A loop phenylalanine, lying against both chains of an antibody Fv, marked the binding site on this target, an ASCH domain-containing protein. None of the binders described here was made or assayed; their structures and binding effects are all predictions.

Target: MEHQMKLFSAGFYGIKEGKQIIEVRLNDDKRRAINLGDRIKFSLLPDLKEEFKTEVVGLLKYQSFRDLFSDISLSHWNASNWTIDQAVAQCYKYYPKEDEKKYGVLGIRIKTV

Starting Fv: VH: EVQLVESGGGLVQPGGSLRLSCAASGFDLDKYASHWVRQAPGKGLEWVAYIFTLIDLIYYADSVKGRFTISADTSKNTAYLQMNSLRAEDTAVYYCAREFAEYDIRGVHFEYWGQGTLVTVSS VL: DIQMTQSPSSLSASVGDRVTITCRASQSINHFLAWYQQKPGKAPKLLIYSALDRASGVPSRFSGSRSGTDFTLTISSLQPEDFATYYCQQSYSGQSTTFGQGTKVEIK

Numbering runs sequentially along each chain. That phenylalanine, target Phe8, met CDR-H3 and CDR-L2, while CDR-H2 covered the helix bearing target Ala89 and Tyr92. Each variant was built on and compared with the reference, the best design so far.

## Variant 1

Let's talk about valine in place of VL Ser91. It was predicted to help binding. This CDR-L3 serine had only grazed target Trp82, and valine made no lasting contact, so the contacts do not explain the gain. Valine was kept.

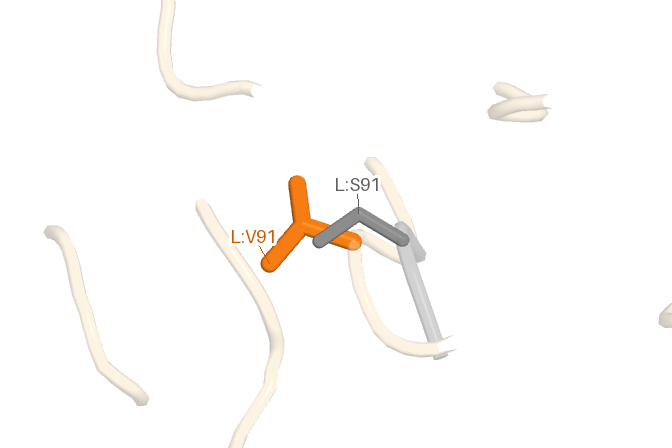
Valine in place of VL Ser91, old side chain gray and new orange, with no target residue (blue in close-ups) near enough to draw. In every panel, a dashed line is a polar contact in that particular model; the text counts only contacts that most of the models share.

## Variant 2

Isoleucine in place of VL Tyr49: predicted binding improved over the reference. This framework position lost its packing on target Phe8, and VL Gly94 lost a backbone hydrogen bond to target Asn81. Neither loss accounts for the improvement. Isoleucine was carried forward.

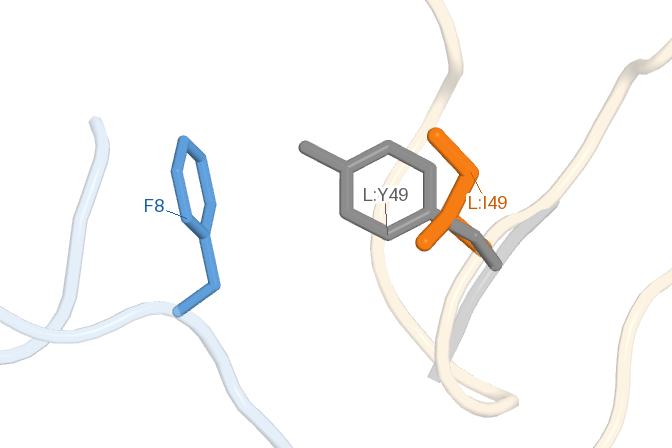
Isoleucine in place of VL Tyr49, beside target Phe8.

## Variant 3

The variant with methionine in place of VH Glu99, leucine in place of VH Asp104 and glutamate in place of VL Leu52 showed a large predicted affinity loss. Glu99 had formed a salt bridge with target Lys93, Asp104 had hydrogen-bonded to target Phe8's backbone, and Leu52 had rested against target Ser9 and Tyr13. Removing polar anchors may have hurt, but the variant could not be placed reliably. It was discarded.

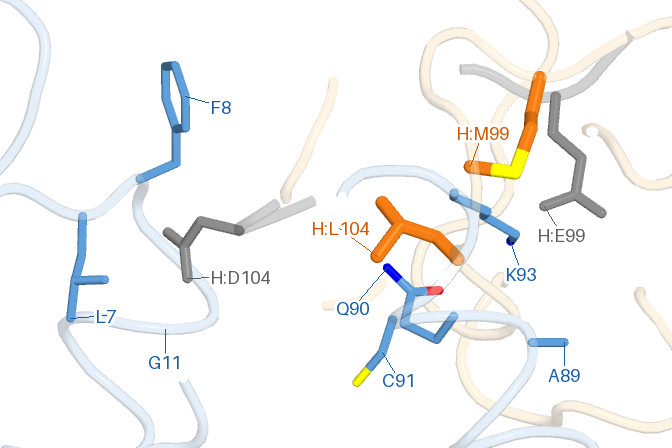
VH Leu104 and Met99 laid onto the earlier pose, near target Leu7, Phe8 and Lys93.

## Variant 4

Consider serine in place of each of VH Tyr59, VH Gly107 and VL Gly94. Together they were predicted to hurt binding badly. In CDR-H2, Tyr59 had hydrogen-bonded to target Thr83 and leaned on Gln86; serine, probably too short, did neither. VL position 94 lost its backbone bond to that glutamine, and VH Tyr103 lost contact with target Tyr94 and Tyr95. The reference stood.

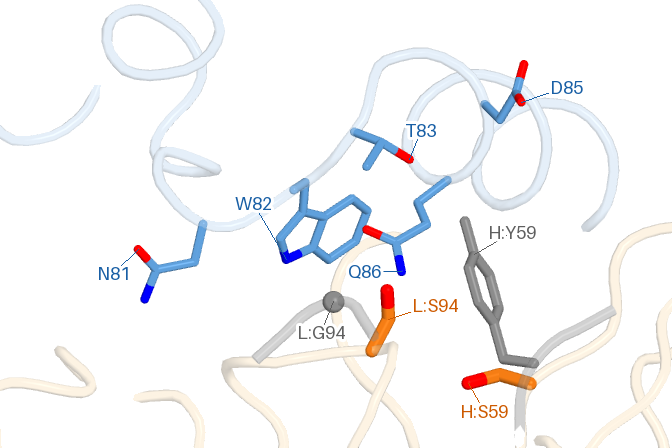
Serines in place of VL Gly94 and VH Tyr59, near target Thr83 and Gln86.

## Variant 5

Leucine in place of VH Tyr50, serine in place of VH Gly107 and proline in place of VL Ser50: predicted binding deteriorated sharply. Tyr50 had brushed target Ala89, Ser50 had contacted target Ala10, and Gly107 had sat near target Trp82, Gln90 and Lys93. No dependable pose emerged, and nothing was kept. Both variants replacing Gly107 fared poorly, suggesting little room there, though neither isolated it.

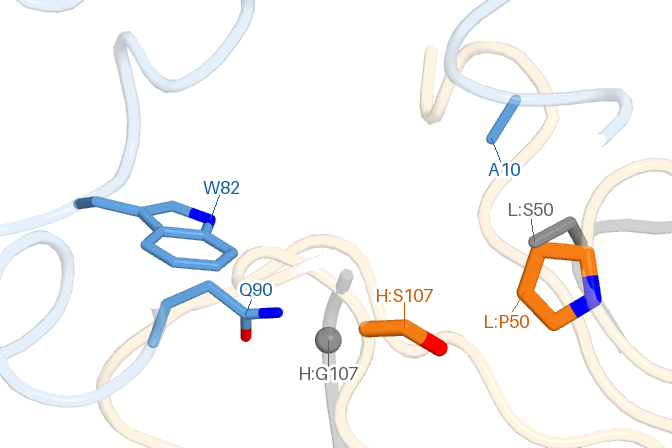
VH Ser107 and VL Pro50 laid onto the earlier pose, near target Ala10, Trp82 and Gln90.

## Variant 6

The variant with lysine in place of VH Arg106, aspartate in place of VL Asn30 and tyrosine in place of VL His31 gained predicted affinity. Lysine preserved arginine's contacts with target Gln20, Trp77, Trp82 and Gln90. In CDR-L1, aspartate turned a hydrogen bond with target Lys19 into a salt bridge, while tyrosine still covered target Ala10 and Tyr13 and added a hydrogen bond to Glu17. Better polar pairing plausibly helped, but no substitution was tested alone. All three entered the reference.

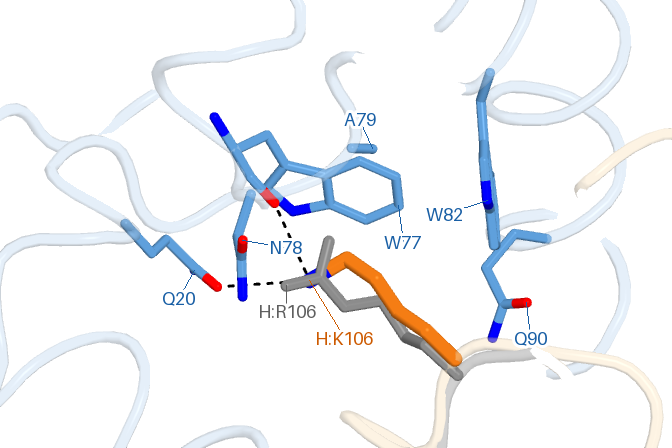
Lysine in place of VH Arg106, among target Gln20, Trp77, Trp82 and Gln90.

## Variant 7

Let's turn to glycine in place of VH Glu102, isoleucine in place of VL Leu52 and aspartate in place of VL Gly94. They were predicted to hurt binding. Position 102 stayed marginal, and isoleucine lost leucine's contact with target Tyr13. Aspartate hydrogen-bonded to target Gln86, but VH Tyr59 let go of it, suggesting competition for one partner. The set was dropped.

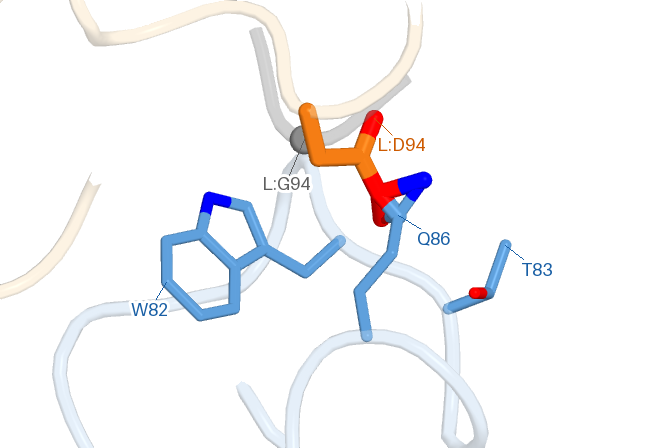
Aspartate in place of VL Gly94, near target Trp82, Thr83 and Gln86.

## Variant 8

Lysine in place of VH Tyr103: predicted binding held about steady. This CDR-H3 tyrosine had hydrogen-bonded to target Glu23, Arg25 and the Val24 backbone. Lysine lost those bonds and approached the positive target Arg25 and Arg31, yet still lay against target Tyr94 and Tyr95. That packing perhaps mattered more than the bonds. Tyrosine remained in the reference.

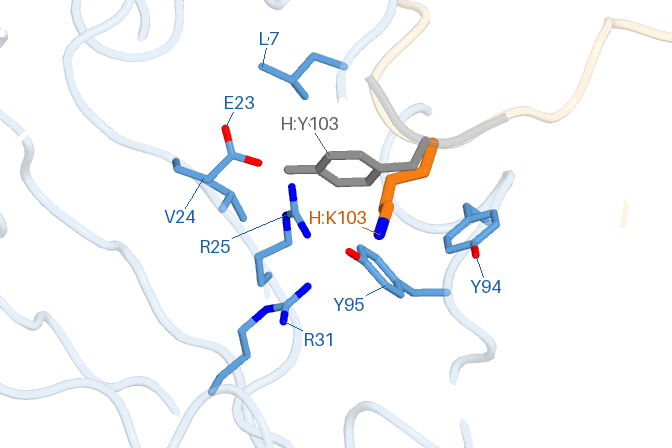
Lysine in place of VH Tyr103, among target Glu23, Arg25, Arg31, Tyr94 and Tyr95.

## Variant 9

The variant with glutamine in place of VL Ala55 roughly matched the reference in predicted affinity. Neither residue at this CDR-L2 position engaged the target steadily, which probably explains the indifference. Alanine stayed.

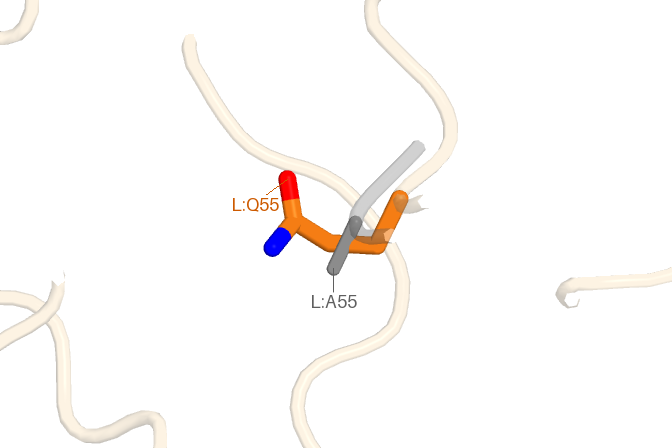
Glutamine in place of VL Ala55, with no target residue close enough to show.

## Variant 10

Let's talk about lysine in place of VH Ala101, tryptophan in place of VH Tyr103 and proline in place of VL Leu52. They were predicted to weaken binding. Lysine added a hydrogen bond to target Lys93's backbone, while tryptophan kept only tyrosine's bond to target Glu23 alongside much of its packing. Proline lost target Tyr13 and may have strained CDR-L2. None was retained.

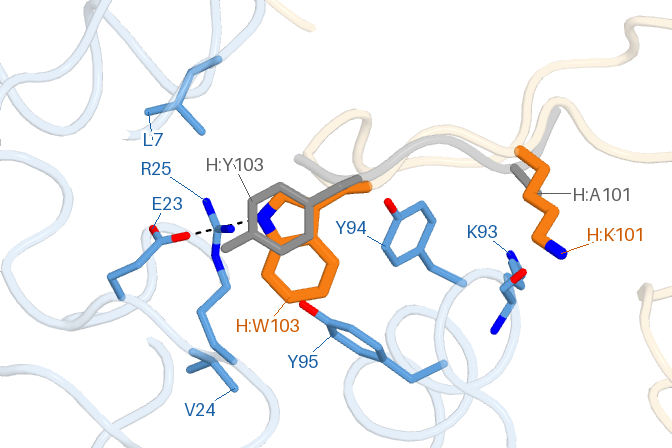
The substitutions VH Trp103 and Lys101, near target Glu23, Arg25, Lys93 and Tyr94.

## Variant 11

Lysine in place of VH Ala101, methionine in place of VH Glu102 and isoleucine in place of VH Asp104: modelled binding changed little. Methionine settled against target Phe8, and the other two reached target Tyr94. This added packing may have offset the loss of aspartate's hydrogen bond to the target backbone. The reference was unchanged.

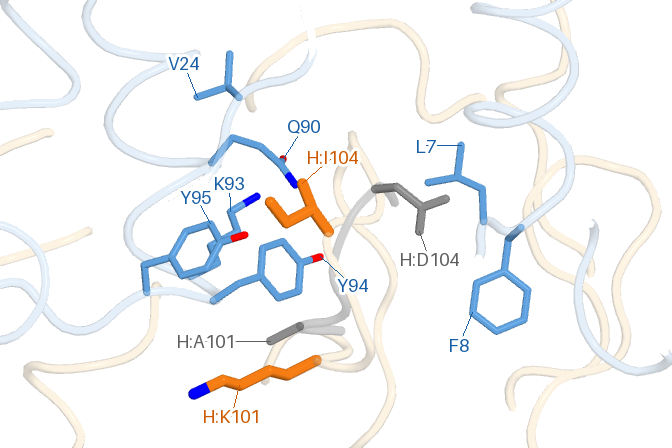
The substitutions VH Ile104 and Lys101, near target Phe8, Lys93, Tyr94 and Tyr95.

## Variant 12

The variant with isoleucine in place of VH Glu102 came out about level in predicted affinity. Glutamate had only skimmed target Phe8 and Tyr94, whereas isoleucine packed against Phe8. Extra hydrophobic contact here apparently bought little, and glutamate stayed.

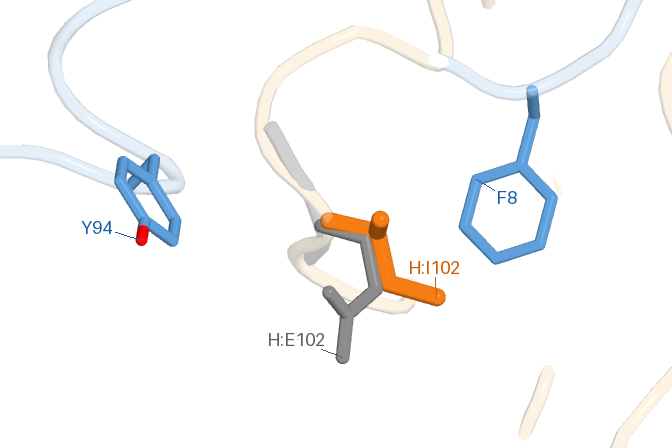
Isoleucine in place of VH Glu102, beside target Phe8 and Tyr94.

## Variant 13

Consider phenylalanine in place of VH Ile55, lysine in place of VH Ile105 and threonine in place of VL Ser50. They were predicted to hurt binding greatly. Phenylalanine added contact with target Val88, and threonine with target Ala10. Lysine left target Phe8 for a salt bridge with Glu23, close to Arg25 and several aromatic rings. Burying a charge there may have cost more than the bridge repaid. All three were discarded.

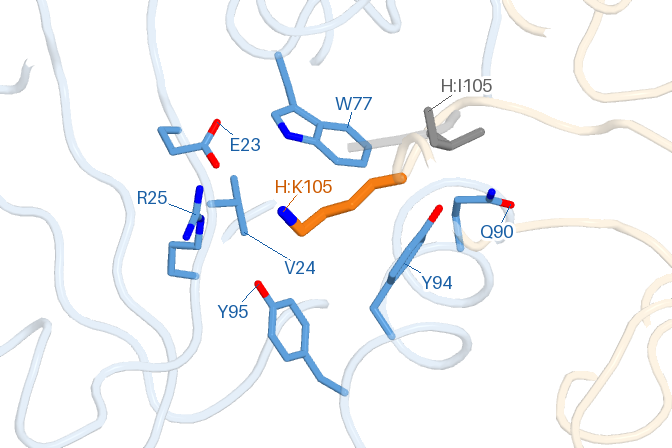
Lysine in place of VH Ile105, among target Glu23, Arg25, Trp77 and Tyr94.

## Variant 14

Leucine in place of VH Phe100, lysine in place of VH Tyr103 and alanine in place of VL Gln95: predicted binding improved. Leucine, like phenylalanine, only brushed target Lys93. Lysine again lay against target Tyr94 and Tyr95, and alanine in CDR-L3 made firmer contact with target Gln86. Since lysine alone had been neutral, the gain probably came from the other substitutions or the combination. All three were kept.

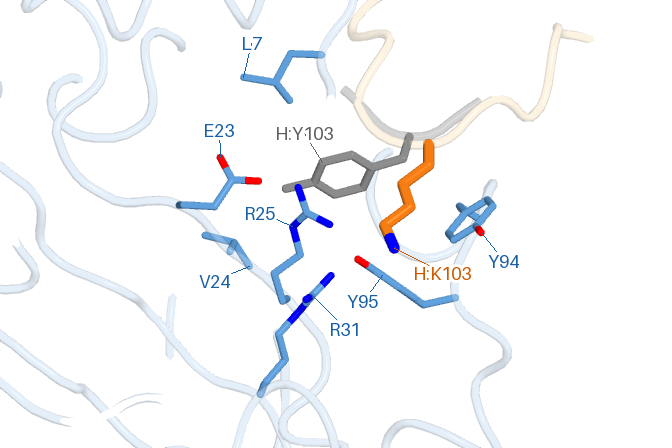
Lysine in place of VH Tyr103, near target Arg25, Arg31, Tyr94 and Tyr95.

## What the predictions favored

Variant 14 was the best design overall, with a confidently modelled interface and far better predicted binding than the start. It carried VH Leu100, Lys103 and Lys106, and VL Asp30, Tyr31, Ile49, Val91 and Ala95.

Final Fv: VH: EVQLVESGGGLVQPGGSLRLSCAASGFDLDKYASHWVRQAPGKGLEWVAYIFTLIDLIYYADSVKGRFTISADTSKNTAYLQMNSLRAEDTAVYYCARELAEKDIKGVHFEYWGQGTLVTVSS VL: DIQMTQSPSSLSASVGDRVTITCRASQSIDYFLAWYQQKPGKAPKLLIISALDRASGVPSRFSGSRSGTDFTLTISSLQPEDFATYYCQQVYSGASTTFGQGTKVEIK

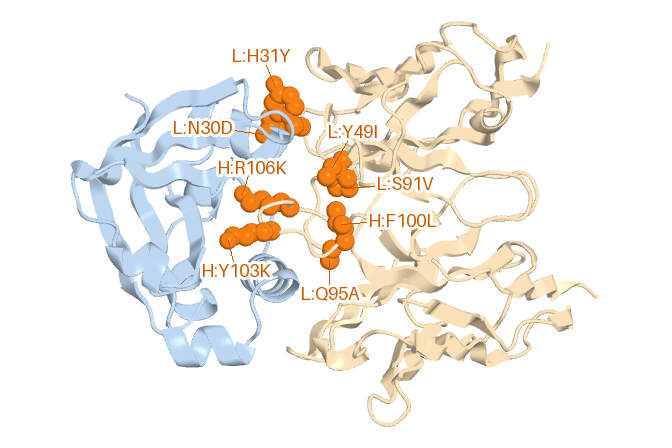
The final complex, target pale blue and binder pale orange, with substituted side chains as orange spheres.

The predictions favored a CDR-H3 with acidic VH Glu99 facing target Lys93, hydrophobic VH Ile105 on target Phe8, and a long basic residue at VH 106 against target Trp77 and Trp82. VH 103 accepted tyrosine or lysine along target Tyr94 and Tyr95. Around this core, hydrophobic VH Phe52, Leu54 and Ile55 covered target Tyr92, VH Tyr59 and a small VL Ala95 met target Gln86, acidic VL Asp30 paired with target Lys19, and aromatic VL Tyr31 lay on target Tyr13.

The predictions disfavored variants that replaced VH Tyr59, Glu99 or Gly107, put a charge at VH 105, or altered VL Ser50, Leu52 or Gly94. Those substitutions always came in groups, so each warning remains an inference.